Scientist: The target is a eukaryotic cytochrome b5 heme-binding domain-containing protein, and the binder is a nanobody, numbered sequentially along its chain.

Target sequence: MSDKFQPKTAVQLDPPRDDPITIEELSKYDGEQSDKMYIAIKGTIFDVSHNIKAYGIGKGYHVLVGRDASRALGKSSLKPEDTDLAVSWDYSVLDERQLKVLDDWFTFFSNRYNIVGKVSNIPSTSSAAKN

Starting nanobody: QVQLQESGGGLVQAGGSLRLSCAASGRSVSDFSMGWFRKAPGKEREFVAAIDPLSGTIYYADSVKGRFAFSRDNAKNTVYLQMNSLKPEDTAVYYCVAALEYYPEDVGPDDYDYWGQGTQVTVSS

Modelled complex:
Amino acid sequence: MSDKFQPKTAVQLDPPRDDPITIEELSKYDGEQSDKMYIAIKGTIFDVSHNIKAYGIGKGYHVLVGRDASRALGKSSLKPEDTDLAVSWDYSVLDERQLKVLDDWFTFFSNRYNIVGKVSNIPSTSSAAKN
Amino acid sequence: QVQLQESGGGLVQAGGSLRLSCAASGRSVSDFSMGWFRKAPGKEREFVAAIDPLSGTIYYADSVKGRFAFSRDNAKNTVYLQMNSLKPEDTAVYYCVAALEYYPEDVGPDDYDYWGQGTQVTVSS
């Protein structure tokens, strides 16, 4: 891994899991319906539960919890048009610079949070096929 | 990797002004939570100001509100800290900092992964 986004204090991470989790089931991991808080990026699901100060109920990034946040992260936007559950997974709207931002977020999360599954039912499953 | 380089520090009399600059390389300043911390002798590092990369909201420590202004110039890939009405208590080494995440209510030095080398600001009476 590059030195980019490495935490100052080493983080012990579990081996990645690839359990399939539907969009509906993912939405239940919101810190209210479940004690767990999950965020997906490019279909990979990260457990952010321990970072209450960023993602907890009433905190600034809570709107990303329980969904694939790829659009919001790539656009650097918390607007409803980028965080709404129906569209937040769809990062096909990102330009080349925004895709690099999204990849940097993926690296950042990968260095800090356990991977607990994959989103199994993204609409039009081929979000990567964006021609 | 991100590199952060501060400039604009120096000696100024109380009531004066300074503008600190922080040039970033390796990545756009619009994609980071950019901010400023300071360290005075005998004190712990203190949060000064930061911008949330997702919301664009700028946050200030209570001790500097109304006197300091944070700004960002995306074209020059640089952030600034305009410091007005300076007091001797503002004397410190000022550090430019960056992270992808910002935590508005519990901001501490461990929340920022990238630090510049610092620039000395000295406010004389």

How does it sit?

Colleague: Every structure and binding outcome here is computed rather than measured. In CDR1, Asp31 forms a salt bridge with target Arg97. In CDR2, Asp52 hydrogen-bonds to target Tyr61, while Leu54 lies against target Tyr61, Ser76 and Leu78. CDR3 reaches the same tyrosine through a backbone hydrogen bond from Tyr102.

Scientist: The first step is E101Y in CDR3, where the glutamate rests on target Trp105 and Phe108. What happens?

Colleague: Predicted affinity rises sharply, making this the running best. The tyrosine keeps those partners and adds target Tyr61. The pose shifts, bringing binder Asp113 against target Phe5 and binder Arg27 near the like-charged target Lys100. This aromatic patch probably prefers an uncharged neighbor.

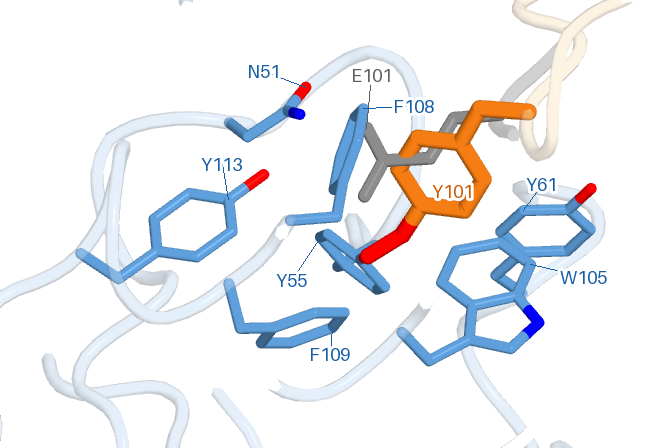
E101Y beside target Tyr61, Trp105 and Phe108, with the old side chain gray, the new one orange and target residues blue. The close-ups each come from a single predicted structure, whose polar contacts are dashed; only those that persist from model to model count as bonds in the text.

Scientist: Next is S30G in CDR1. The serine only grazes target Ser76 and Arg97.

Colleague: That is a better predicted binder, and it carries forward. Glycine still brushes Ser76, and binder Glu105 gains a salt bridge with target Lys53. Extra backbone freedom may help the loops settle, though the local contacts explain little.

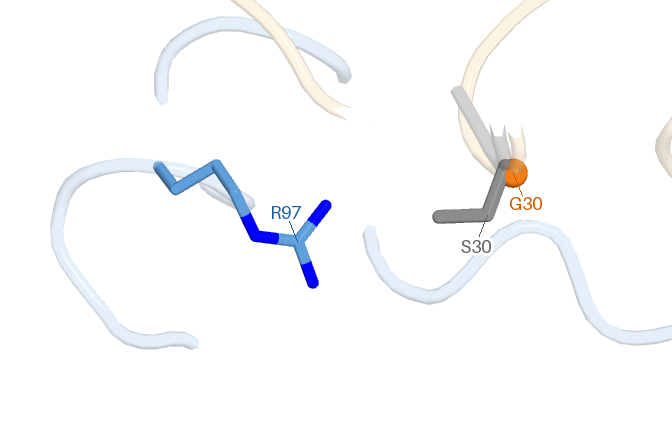
S30G with target Arg97.

Scientist: What about R27E, D31Y, L100K and Y103E together? Arg27 pairs with target Asp104 and touches Lys100, while Asp31 meets target Arg97 and Val101. In CDR3, Leu100 nestles against target Phe5, Asp104, Trp105 and Phe108, and Tyr103 against target Lys53 and Ala54.

Colleague: The variant scores far below the running best, with no reliable placement on the target. It removes salt-bridge partners and puts charges where nonpolar groups pack, so there are several plausible causes, none isolated.

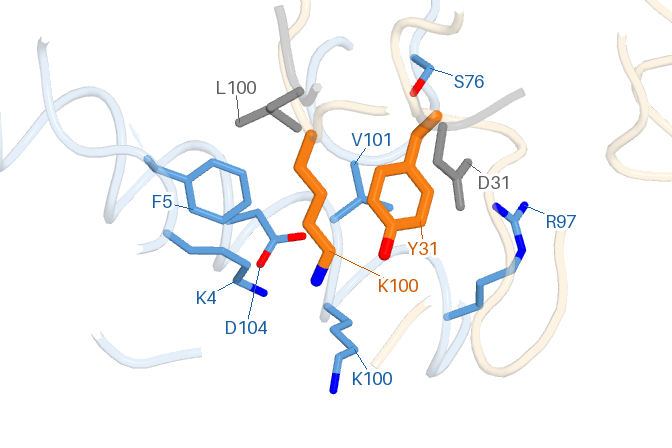
D31Y and L100K laid onto the earlier pose, near target Phe5, Arg97, Val101 and Asp104.

Scientist: And Y102M? By now that CDR3 tyrosine has no consistent target contact.

Colleague: It is predicted to bind more weakly, so the tyrosine stays. Methionine finds no partner either, and salt bridges vanish between binder Glu105 and target Lys53, and between binder Asp106 and target Lys8. Any effect is probably indirect, through the shape of this version of the loop.

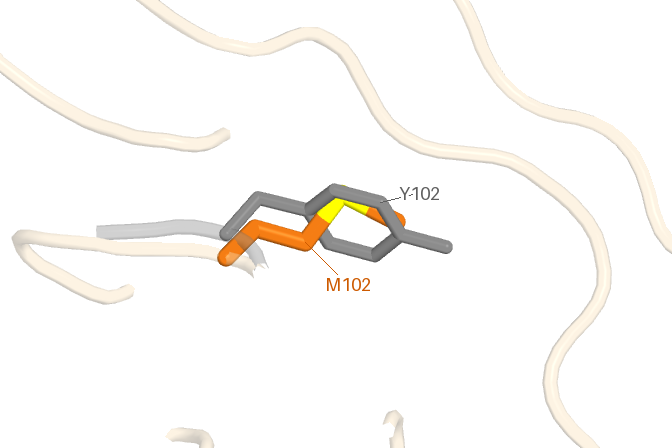
Y102M, with no target residue near enough to draw.

Scientist: Then S55D in CDR2, where the serine lightly touches target Leu78?

Colleague: This is a poorer predicted binder and is set aside. Aspartate makes no lasting contact. A carboxylate may be unwelcome beside a leucine, which offers nothing to offset its charge.

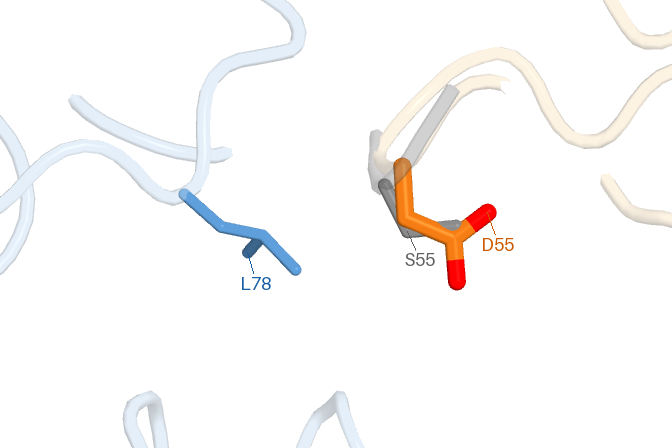
S55D with target Leu78.

Scientist: Now S28E, Y101L, D111Y and Y114F. Ser28 skims target Arg97, and Tyr101 sits on target Tyr61, Trp105 and Phe108. Further along CDR3, Asp111 pairs with target Lys8 and Tyr114 leans on target Lys4.

Colleague: Predicted affinity falls steeply, and the running best stands. In a different pose, binder Leu101 leaves Tyr61 and lies against target Phe5, Asp104, Trp105 and Phe108. Binder Tyr111 meets Phe5, while Glu28 and Phe114 lack stable partners. The rearrangement may be the cost, but no single change can be blamed.

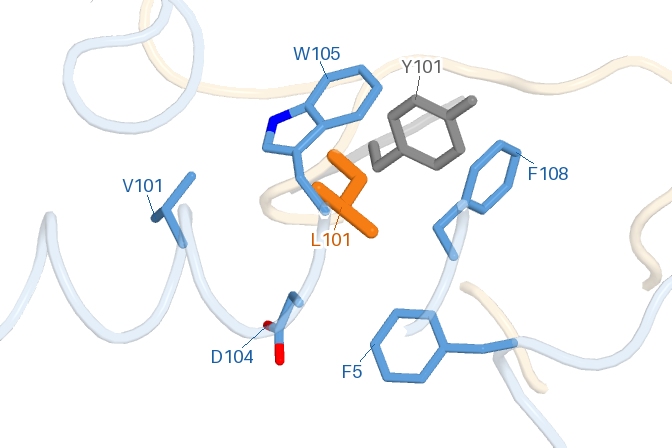
Y101L near target Phe5, Asp104, Trp105 and Phe108, with the old binder laid onto the new pose.

Scientist: How about P53A in CDR2? The proline just reaches target Ser76.

Colleague: The change is computed to be favorable and joins the running best. Alanine touches Ser76 just as lightly, but neighboring binder Leu54 gains a backbone-to-backbone hydrogen bond with target Leu78. Binder Tyr101 adds target Ala54, although Glu105 loses its bridge to target Lys53. Removing the proline ring plausibly lets the backbone align for that hydrogen bond.

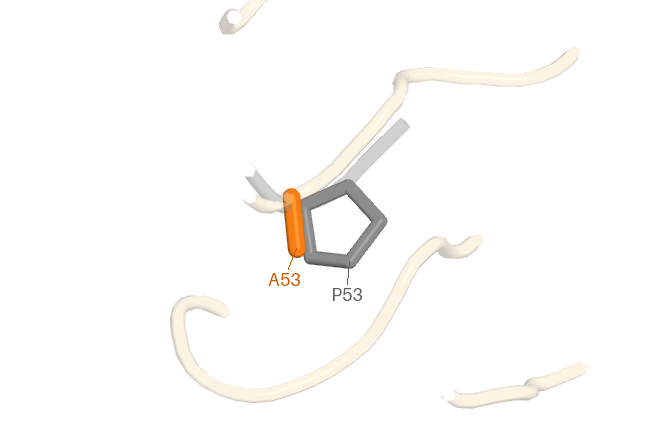
P53A, with no target residue within drawing range.

Scientist: Take S28T, Y101E, E105D and D111S. Binder Ser28 and Glu105 graze target Arg97 and Lys53 respectively. Tyr101 covers target Ala54, Tyr61, Trp105 and Phe108, and Asp111 pairs with target Lys8.

Colleague: That set is predicted to bind much more weakly and is dropped. The pose moves, leaving binder Glu101 near target Asp104. Binder Asp105 hydrogen-bonds to target Asn51, Ser111 brushes target Lys4, and Thr28 has no firm contact. Binder Arg27 and Asp31 both lose their salt bridges. Repulsion at 101 would fit the first step, though it isn't isolated here.

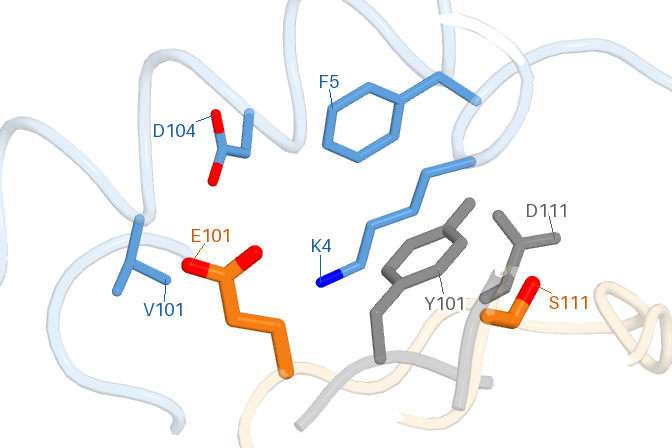
Y101E and D111S near target Lys4, Phe5 and Asp104, with the old binder laid onto the new pose.

Scientist: What of Y101S, Y102M, G108D and D111S, all in CDR3? Tyr101 and Asp111 have those same partners, Tyr102 skims target Tyr61, and Gly108 skims target Lys8.

Colleague: This combination scores above the running best and replaces it. Binder Ser101 hydrogen-bonds to Tyr61 and still contacts target Trp105 and Phe108, so a ring isn't required there. Binder Asp108 only brushes Lys8, and Met102 and Ser111 have no regular contacts. The hydrogen bond may help, but credit belongs to the group, especially as Y102M alone is unfavorable in the earlier design.

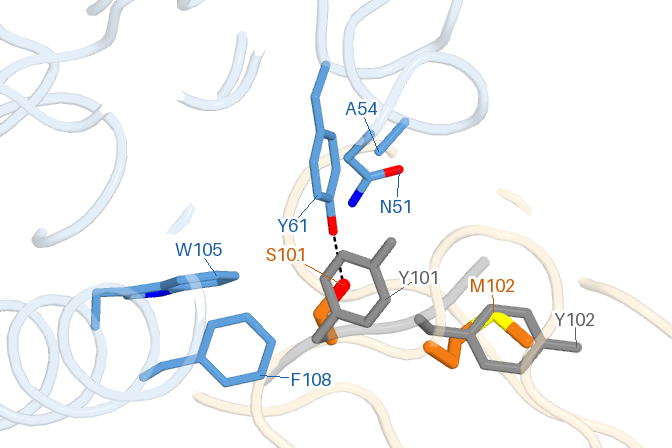
Y101S and Y102M with target Ala54, Tyr61, Trp105 and Phe108.

Scientist: Next come S101F, D106Q, D108N and Y114L. Ser101 has the contacts you just described, and Asp106 has no steady ones. Asp108 and Tyr114 lightly touch target Lys8 and Phe5 respectively.

Colleague: The result is a far poorer predicted binder, without a dependable pose, and it isn't kept. Phenylalanine lacks the hydroxyl that serine and tyrosine share, but the loop also loses negative charges, so the cause remains open.

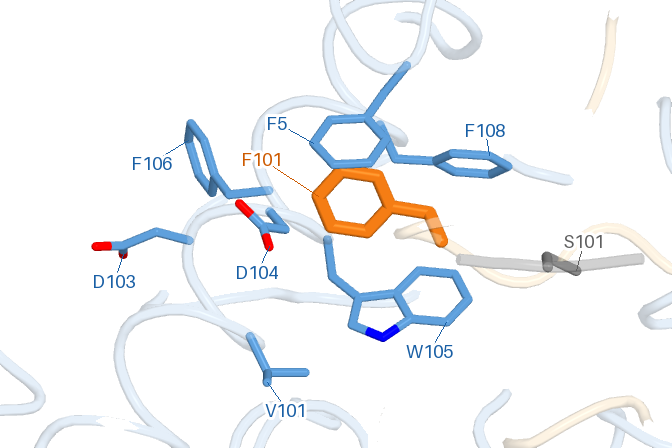
S101F laid onto the earlier pose, near target Phe5, Asp104, Trp105 and Phe108.

Scientist: And D31Q alone? That aspartate pairs with target Arg97 and rests against target Val101.

Colleague: Predicted affinity falls drastically, so aspartate stays. No convincing complex emerges. Glutamine is longer and neutral, which suggests that the short side chain's charge pairing helps anchor CDR1.

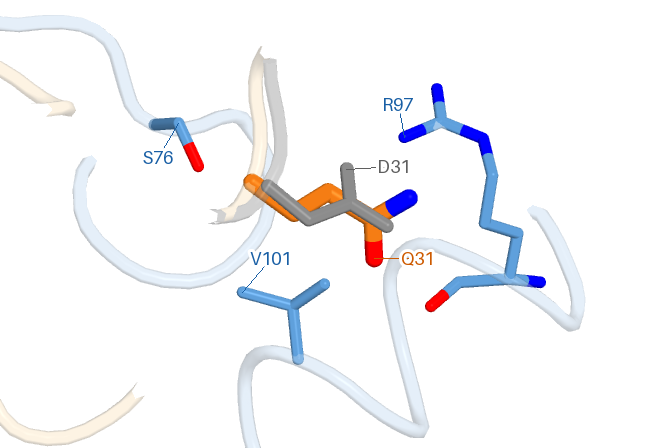
D31Q laid onto the earlier pose, with target Ser76, Arg97 and Val101.

Scientist: What about R27W, also in CDR1? The arginine forms a salt bridge with target Asp104.

Colleague: It is computed to be strongly unfavorable, leaving the running best unchanged. Tryptophan holds no stable contact. Its bulk apparently cannot substitute for a flexible positive side chain reaching the carboxylate.

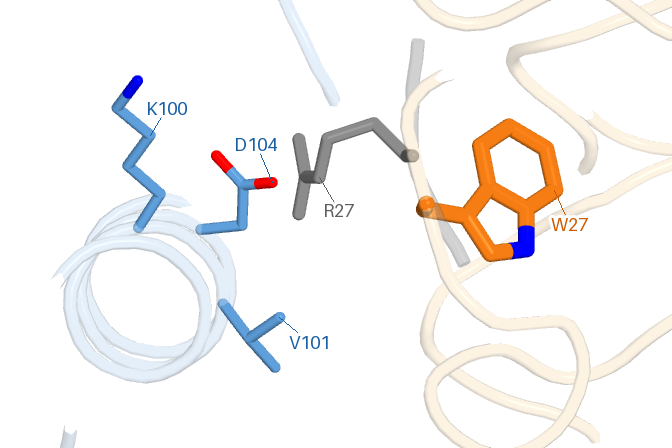
R27W with target Lys100, Val101 and Asp104.

Scientist: Consider L100A, Y103R, P104R and Y114H. Leu100 lies against target Phe5, Asp104, Trp105 and Phe108. Tyr103 meets target Ala54 and Tyr61, Pro104 meets target Lys53, and Tyr114 grazes target Phe5.

Colleague: This scores far below the running best, and its placement is uncertain. Alanine probably leaves a gap against the aromatic rings, and the arginines could be repelled near Lys53. Those effects can't be separated.

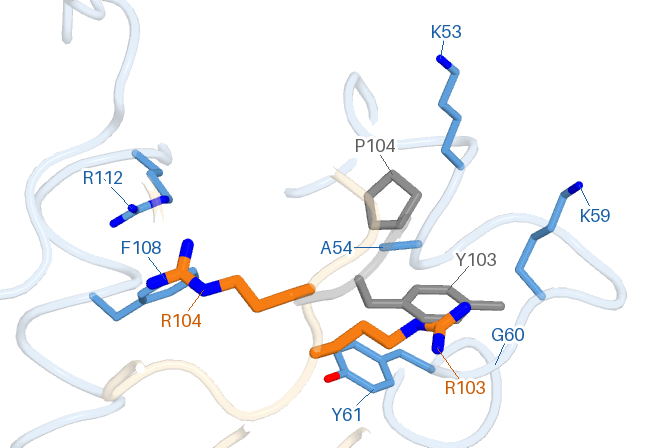
Y103R and P104R laid onto the earlier pose, near target Lys53, Ala54, Tyr61 and Arg112.

Scientist: Then D52V in CDR2? The aspartate both touches and hydrogen-bonds to target Tyr61.

Colleague: The variant is predicted to bind far more weakly and is discarded. Valine still touches Tyr61 but cannot form that bond. Binder Ser101 loses its hydrogen bond there too, Leu54 leaves the tyrosine, and Tyr103 leaves target Ala54. New hydrogen bonds, from binder Asp31 to target Ser76 and from the binder's Ala53 backbone to Tyr61, don't compensate, nor does binder Met102 meeting target Tyr55. Asp52 seems to organize the contacts around Tyr61.

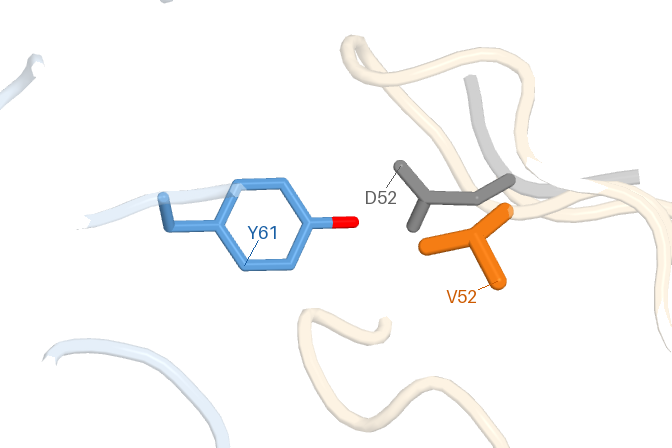
D52V with target Tyr61.

Scientist: And G30D, A53I, L100R and D108G? Gly30 and Ala53 brush target Ser76, Asp108 brushes target Lys8, and Leu100 sits against target Phe5, Asp104, Trp105 and Phe108.

Colleague: Predicted affinity falls a long way, so the running best holds. In a shifted pose, binder Arg100 leaves the aromatic rings, pairs with Asp104, touches target Val101 and approaches positive target Lys4. Binder Asp30 and Ile53 lack lasting contacts, and Gly108 skims target Gln6 and Lys8. Both CDR1 salt bridges break, with binder Arg27 now near target Arg97. The new charge pair likely cannot repay those losses, whichever change drives them.

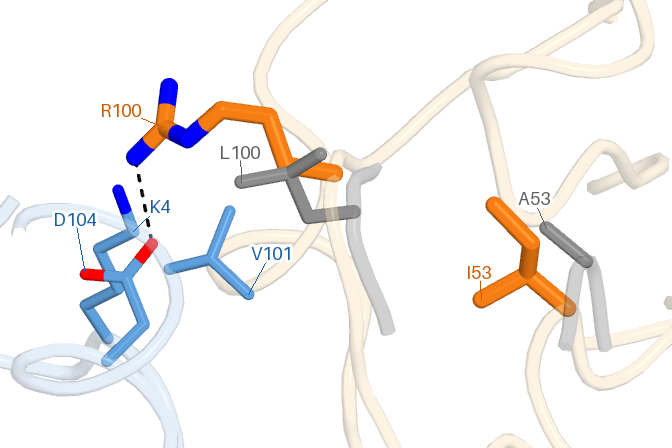
L100R and A53I with target Lys4, Val101 and Asp104, the old binder laid onto the new pose.

Scientist: Which design is best overall?

Colleague: The one from the ninth step, carrying S30G, P53A, E101S, Y102M, G108D and D111S. It is a far better predicted binder than the start, with a confidently modelled interface.

Final sequence: QVQLQESGGGLVQAGGSLRLSCAASGRSVGDFSMGWFRKAPGKEREFVAAIDALSGTIYYADSVKGRFAFSRDNAKNTVYLQMNSLKPEDTAVYYCVAALSMYPEDVDPDSYDYWGQGTQVTVSS

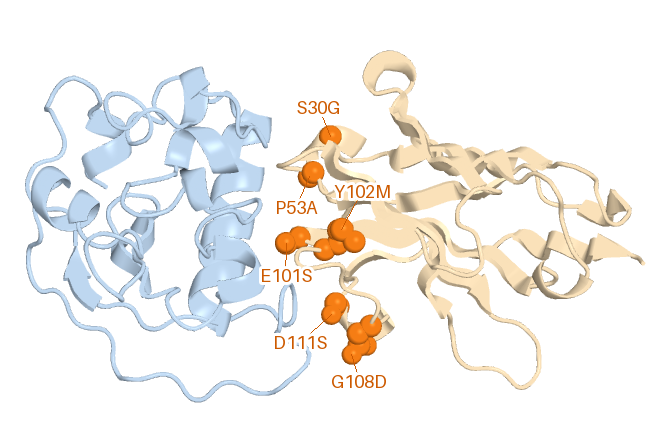
The final complex, target pale blue and binder pale orange, with side chains that differ from the start as orange spheres.

Scientist: So what does this target want from a binder?

Colleague: The predictions favor nonpolar packing supported by specific polar contacts. Single changes give the clearest case for positive Arg27 facing target Asp104, negative Asp31 facing target Arg97, and Asp52 hydrogen-bonding to target Tyr61. Binder position 101 does well with serine or tyrosine, both uncharged and bearing a hydroxyl. Glycine at 30 and alanine at 53 are also favored.

For packing, the design keeps Leu54 against target Tyr61, Leu73, Leu78 and Trp105, and Leu100 against target Phe5, Trp105 and Phe108. Binder Tyr103 covers target Ala54 and Tyr61, and Pro104 meets target Lys53. None of these is changed alone, so their individual importance is less certain.

The predictions argue against losing the CDR1 charge pairs, making binder position 52 nonpolar, or placing an acid at 55 or 101. More tentatively, they also disfavor charges at 100, 103 and 104.